Engineer: The target is ribosome-binding factor A from Clostridiales bacterium, and the binder is a nanobody.
Target sequence: MSFRIDRLNSEMRKVIADVIDNKIKDPRVTQMVSVTNVEVAKDLKTAKVYLSIFGDEDKCKATFEAIRNAAGFIRKELSVAFSEIRSVPSLEFKLDTSMQYSSKIESILEDIKNGGGNNGN
Starting binder: QVQLQESGGGLVQAGGSLRLSCAASGRTSDIHAMGWFRQAPGKEREFVAAVELRRGRTYYADSVKGRFTISRDNAKNTVFLQMNSLKPEDTAVYYCAGKFDEVTGGGPRPDYYWGKGTQVTVSS

Co-folded model of the target and the binder:
Amino acid sequence: MSFRIDRLNSEMRKVIADVIDNKIKDPRVTQMVSVTNVEVAKDLKTAKVYLSIFGDEDKCKATFEAIRNAAGFIRKELSVAFSEIRSVPSLEFKLDTSMQYSSKIESILEDIKNGGGNNGN
Amino acid sequence: QVQLQESGGGLVQAGGSLRLSCAASGRTSDIHAMGWFRQAPGKEREFVAAVELRRGRTYYADSVKGRFTISRDNAKNTVFLQMNSLKPEDTAVYYCAGKFDEVTGGGPRPDYYWGKGTQVTVSS
């Protein structure tokens, strides 16, 4: 079963990328989007979809929100592509910020430094 | 592993032109897109331009639209940045980046690789 989850993650990533690139018609999707990773939960009910978006920061934020708002459409396209699966997972989109901007990295570091209620509880 | 090699940087007067190139080698069959970022001293790295290698769609930062053109060599995994009407504020190290087709699971991983950079200096 772990082999099937890894394959499912990879195949879903390709379909999601194709839908974002070619099928979403929202004019706010203006920037180049990469689907960097898909993590389907073990119970197959949810999936995390990690996005990296190239471009000016304000346009990247608008593109990200447009993709999040299209989650239902993207999920519908997944059901067509994966008809053998009883129910495709619901999607949670996340930004992958690993190499984008130093100001974003600094904001994350400040949150860690100032967030006294971290995972220490 | 992918390596990205930039070339074409140098010193040019304001109003002049330069053409940067970036060649990808190694596991290049997985690259979906290539592009350019730049970083001036004391400033954040910023996006400049990108092109999707399969579909040919291009993307530009507002600050370079109409002056810079990204293009590709269909026979090679090579992209070019034609920079016209250069201004002193275009002075920076220009980095090539390549976006990959697939990222394996198991944790955070960059969706692209960086070149070492090439210096562009625009004198007034």

Analyst: Structures and outcomes alike are computed, each effect being judged by comparing modelled interfaces; nothing here is measured.

Engineer: Counting sequentially along the chain, take E to Y at position 52, in the binder's CDR2. The starting binder has no settled pose, so E52 has no dependable contact. What does the swap do to predicted affinity?

Analyst: It lowers it, so the starting design stays the current lead. Y52 has no reliable placement either, so the contacts can't explain the drop.

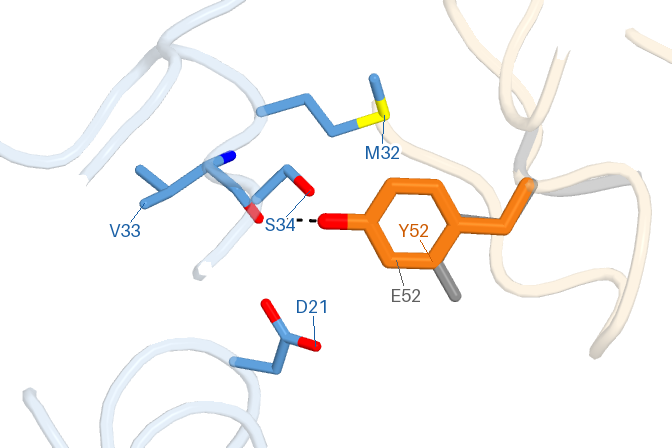
Close-up of E to Y at position 52, the old binder laid onto the new pose, with the old side chain gray, the new one orange, and target residues D21, M32, V33 and S34 blue. Only one of the repeated predictions is pictured each time, with dashes for its possible hydrogen bonds; a bond that most other predictions lack is treated as absent in the text.

Engineer: Next is A to S at position 33, in CDR1. A33 has no dependable contact to describe. Is this mutant predicted to be a stronger or a weaker candidate?

Analyst: Stronger, and it becomes the current lead. S33 only grazes the target's M32, a strand residue. The swap adds a small polar group, but so light a touch doesn't account for the gain.

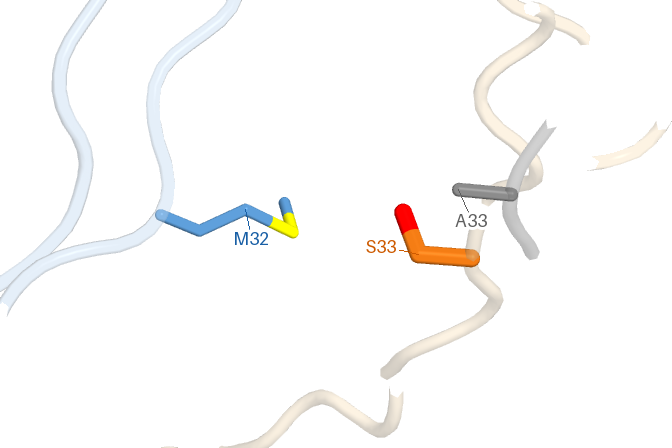
Close-up of A to S at position 33, with target residue M32.

Engineer: Now three swaps together: Y to M at position 59 in CDR2, and P to S at 108 and P to L at 110 in CDR3. Y59 lies against target Q31 and M32; neither proline has a steady contact. Does this loosen the predicted hold?

Analyst: No, the modelled hold becomes firmer, and this mutant is carried forward. The pose shifts. M59 keeps Q31 but loses M32. S108 hydrogen-bonds to target R13 through both backbone and side chain, while L110 lies against T36 and pairs with it backbone to backbone. Probably the new CDR3 contacts help, but the swaps can't be credited separately.

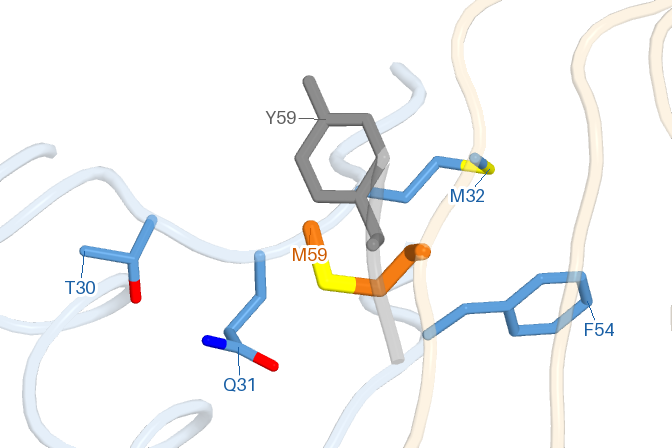
Close-up of Y to M at position 59, with target residues T30, Q31, M32 and F54.

Engineer: Then M to Y at position 59, with T to Y at 104 in CDR3. M59 rests on target Q31, and T104 has no steady contact. What happens to predicted affinity?

Analyst: It rises, giving a new current lead. Y59 covers both Q31 and M32 again, and Y104 lightly meets D6 on a target helix. S33 now sits firmly against M32, and S108's backbone also bonds to S10. The broad aromatic ring at 59 may help, though the gain belongs to the pair.

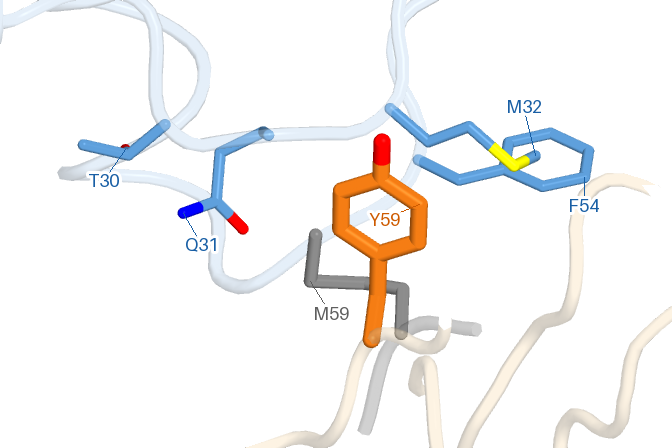
Close-up of M to Y at position 59, with target residues T30, Q31, M32 and F54.

Engineer: Three CDR3 swaps follow: G to S at position 105, L to Y at 110 and Y to Q at 112. G105 brushes target D6. L110 packs against T36 and shares the backbone pairing. Y112 hydrogen-bonds to S52 and lies against S52, S98 and M99. Stronger or weaker?

Analyst: Much weaker, by prediction, so the current lead stays. The mutant has no settled pose, leaving no new contacts to compare. Two of the swaps change side chains with substantial contacts, but the blame can't be divided.

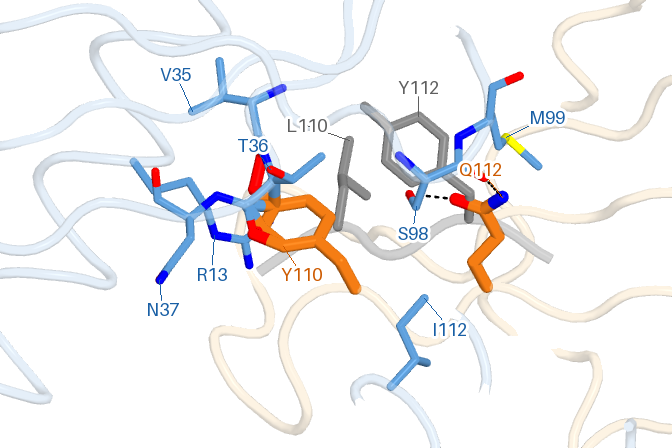
Close-up of Y to Q at position 112 and L to Y at position 110, with target residues including R13, T36, S98 and M99.

Engineer: What about L to D at position 110 alone? L110 still has its packing and backbone pairing with target T36. Is the predicted hold reduced?

Analyst: Yes, by a large margin, and the current lead is kept. No settled pose remains. Here the effect belongs to one swap: a negative charge replaces a greasy side chain, which probably suits the packing against T36 poorly.

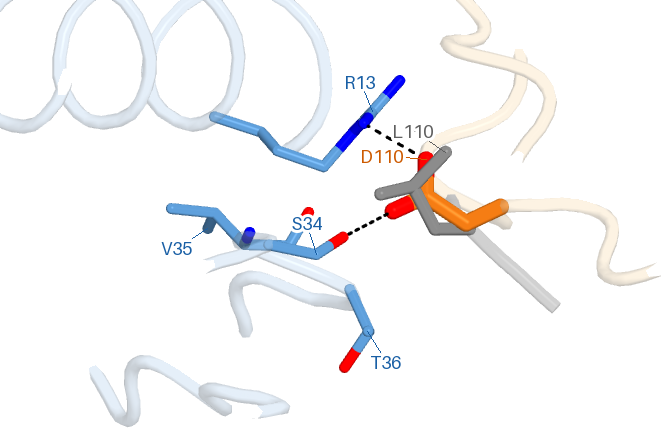
Close-up of L to D at position 110, with target residues R13, S34, V35 and T36.

Engineer: Another CDR3 trio: Y to F at position 104, L to F at 110 and Y to P at 112. In the current lead Y104 grazes target D6, L110 packs on T36, and Y112 bonds to S52 while resting on S52, S98 and M99. What is the effect on predicted affinity?

Analyst: A large drop; the mutant is set aside. Its pose is unsettled too. Proline restricts the backbone, which may contribute, but the three swaps can't be separated.

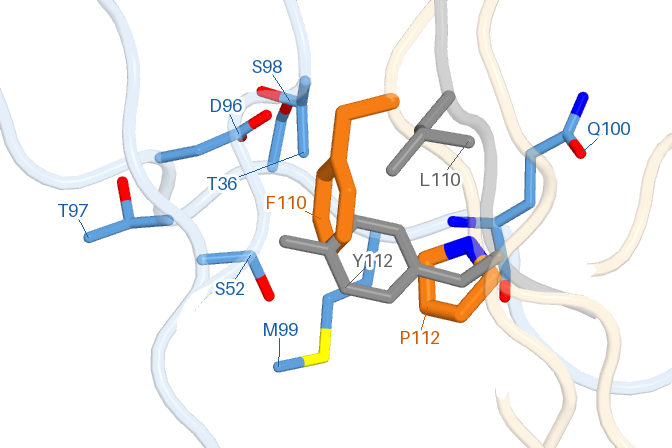
Close-up of Y to P at position 112 and L to F at position 110, the mutant laid onto the earlier design's pose, with target residues including T36, S52, S98 and M99.

Engineer: Position 112 by itself, then, Y to M. Y112 has the same contacts with target S52, S98 and M99. Is that a stronger or a weaker candidate?

Analyst: Stronger, it seems, and it becomes the current lead. M112 gives up the bond to S52 and packs on F54 and M99. Elsewhere, binder F37 reaches Y101 and E44 bonds to S102 and S103, while W114 loses M99. A plausible reason is that methionine's flexible, greasy side chain suits F54 and M99.

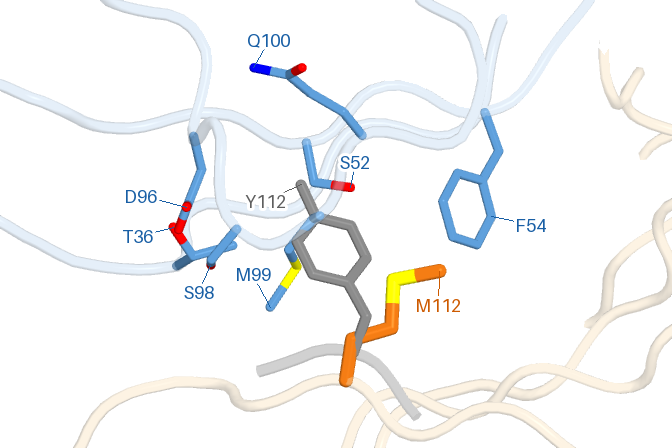
Close-up of Y to M at position 112, with target residues including S52, F54, S98 and M99.

Engineer: Back to CDR2, with E to K at position 52. E52 packs on target M32 but sits near D21, another negative charge. Does the swap weaken the predicted hold?

Analyst: No, the hold is about unchanged, and the current lead stays. K52 keeps M32, forms a salt bridge with D21 and bonds to V33's backbone. However, binder R55 loses its own contacts with D21, and E44 loses its bond to S102. The likely reading is a trade: one positive residue replaces another at D21.

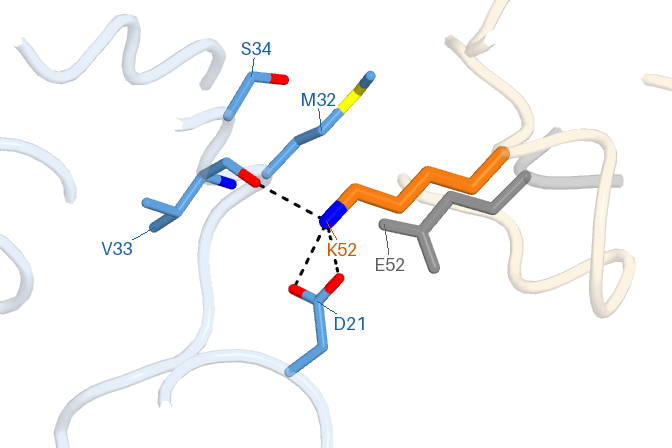
Close-up of E to K at position 52, with target residues D21, M32, V33 and S34.

Engineer: Next, R to I at position 55 in CDR2 with K to N at 99 in CDR3. R55 has a salt bridge, packing and a backbone-directed bond at target D21. K99 bonds to S34 and S52 and packs on S34, F54 and M99. What does the pair do to predicted affinity?

Analyst: It lowers it sharply, so the current lead holds its place. I55 has no steady contact, and N99 keeps only a bond to S34. Losing the positive charge beside D21 and the longer side chain at 99 probably both matter, but their shares are unknown.

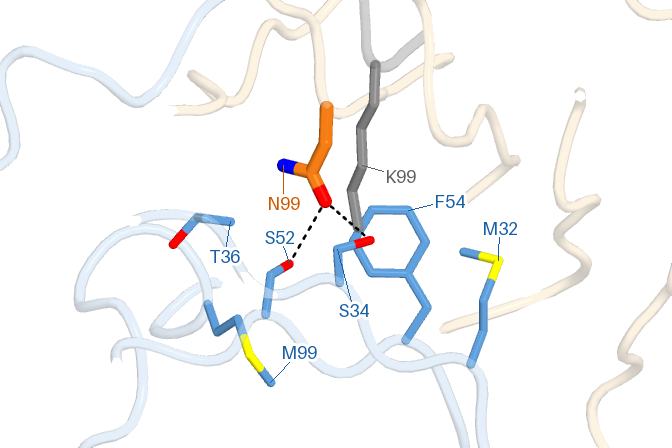
Close-up of K to N at position 99, with target residues including S34, S52, F54 and M99.

Engineer: In CDR1, consider H to D at position 32. H32 just touches target S34. Stronger or weaker?

Analyst: Neither; the prediction is roughly level, and the current lead is unchanged. D32 makes the same faint contact with S34, so the new charge seems to have little to act on.

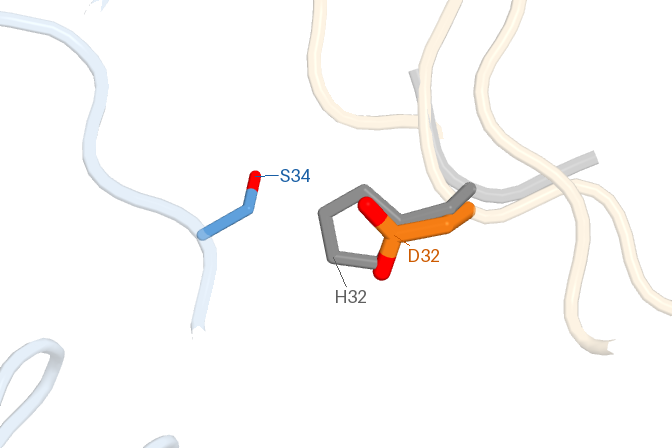
Close-up of H to D at position 32, with target residue S34.

Engineer: Also in CDR1, M to L at position 34, where M34 has no steady target contact. Does it cost any predicted hold?

Analyst: Hardly any difference is expected, and the current lead remains. L34 doesn't reach the target either. Both side chains are greasy, so the exchange is probably mild.

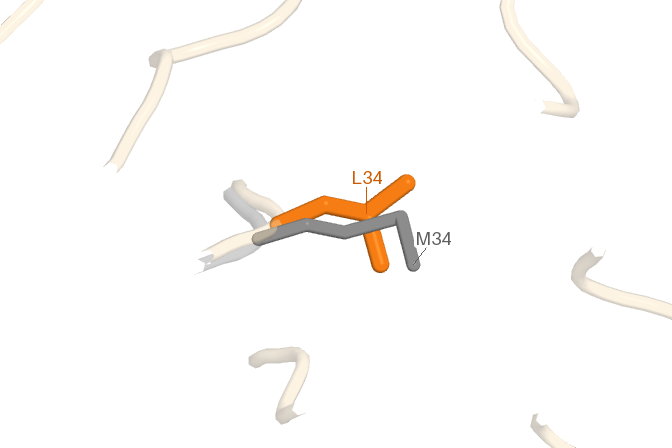
Close-up of M to L at position 34, with no target residue near enough to be drawn.

Engineer: Position 99 again, now K to Y alone. K99 bonds to target S34 and S52 and packs on S34, F54 and M99. Where does predicted affinity go?

Analyst: It holds about steady, so the current lead isn't replaced. Y99 keeps the bond to S52 and packs on S34, T36, S52 and F54. The bond to S34 goes, as do binder R45's contact with Y101 and R109's salt bridge with D96. Tyrosine's broad, partly polar side chain probably compensates.

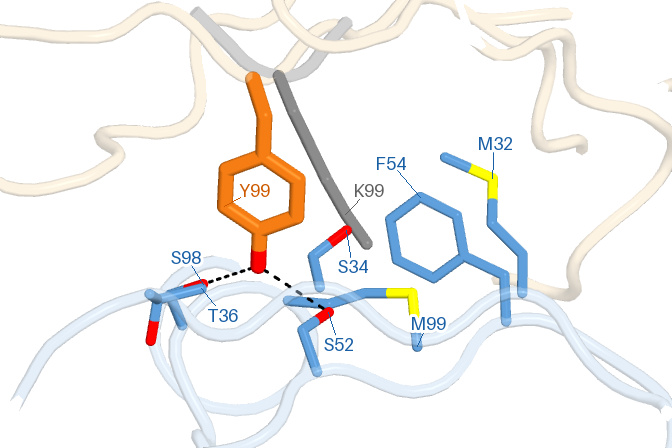
Close-up of K to Y at position 99, with target residues including S34, T36, S52 and F54.

Engineer: Two lysines in CDR2: R to K at position 57 and Y to K at 59. R57 has no steady contact, while Y59 covers target Q31 and M32. Is the mutant a stronger or a weaker candidate?

Analyst: Far weaker, by prediction, and it isn't carried forward. The pose is different. K57 gains a salt bridge with D21, packs on D21 and M32, and bonds to V33's backbone; K59 still lies on Q31 and M32. Those local contacts don't explain the loss. Losing the aromatic ring at 59 may contribute, but the swaps came together.

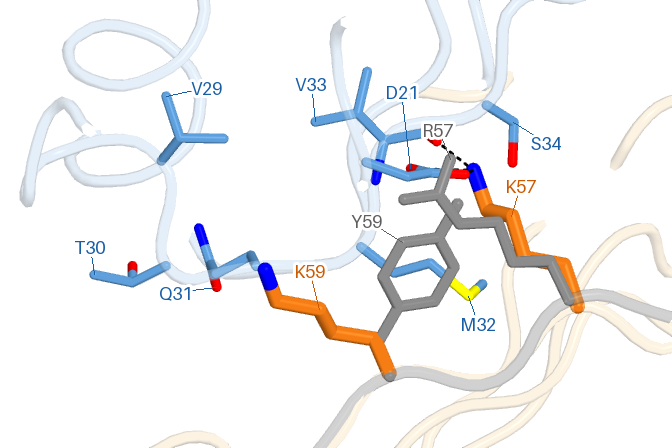
Close-up of Y to K at position 59 and R to K at position 57, the old binder laid onto the new pose, with target residues including D21, Q31, M32 and V33.

Engineer: Then Y to H at position 59, G to Y at 106 and S to R at 108. Y59 covers target Q31 and M32, G106 brushes D6 and R7, and S108 bonds to S10 and R13 through backbone and side chain. Does the predicted hold suffer?

Analyst: Yes, severely, so the current lead stands. The pose is no longer settled. R108 would bring bulk and a positive charge towards the target's own R13, a likely problem, though no swap is isolated.

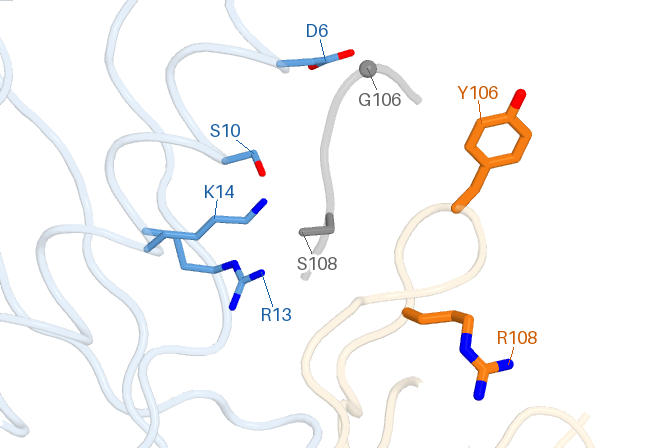
Close-up of S to R at position 108 and G to Y at position 106, the mutant laid onto the earlier design's pose, with target residues D6, S10, R13 and K14.

Engineer: Finally for CDR3, K to M at position 99 with L to N at 110. K99 bonds to target S34 and S52 and packs on S34, F54 and M99; L110 packs on T36 and pairs with its backbone. What is the effect on predicted affinity?

Analyst: A large fall, leaving the current lead in place. The pose shifts. M99 packs on M32 and F54 without hydrogen bonds; N110 touches T36 and bonds to S34 but loses the backbone pairing. Binder F37 and E44 also lose contacts with Y101, S102 and S103. Less polar reach at 99 and less grease at 110 may both hurt, but the pair can't be split.

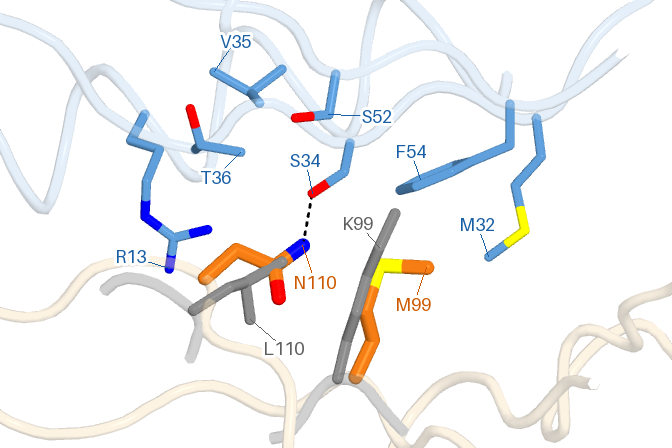
Close-up of K to M at position 99 and L to N at position 110, with target residues including M32, S34, T36 and F54.

Engineer: Which design finishes best?

Analyst: The one with Y to M at position 112. It is predicted to be far better than the start, from which it differs by S33, Y104, S108, L110 and M112.
Final binder: QVQLQESGGGLVQAGGSLRLSCAASGRTSDIHSMGWFRQAPGKEREFVAAVELRRGRTYYADSVKGRFTISRDNAKNTVFLQMNSLKPEDTAVYYCAGKFDEVYGGGSRLDMYWGKGTQVTVSS

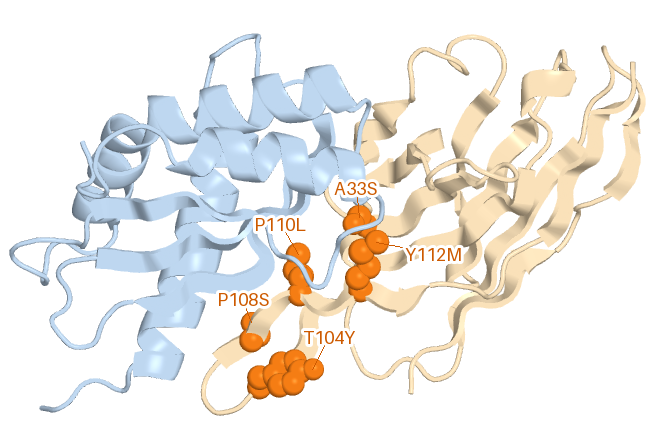
The whole final complex, with the target pale blue, the binder pale orange, and side chains that differ from the start shown as orange spheres.

Engineer: So what does this target want from a binder?

Analyst: The predictions favor a greasy, fitted CDR3. Leucine at 110 belongs against T36; aspartate alone is very damaging there, and tyrosine, phenylalanine and asparagine appear only in failing combinations. At 112, methionine against F54 and M99 is favored over tyrosine. Position 99 needs reach plus some polarity: lysine and tyrosine come out about equal, while asparagine and methionine fail in company.

Engineer: And the polar and charged parts?

Analyst: A small serine at 108 suits S10 and R13; arginine there is a risk, though untested alone. D21 favors a positive partner, either R55 or K52. At 52, glutamate is also tolerated, but tyrosine lowers the prediction in the starting design. At 59, tyrosine over Q31 and M32 is the safest choice; methionine appears in an improving set, histidine and lysine only in failing ones. The framework contributes too, with E44 at S102 and S103, and F37, R45, F47 and W114 around Y101, though none of these was varied. Positions 32 and 34 look permissive. Above all, avoid a charge at 110, and be wary of changing several CDR3 contacts at once.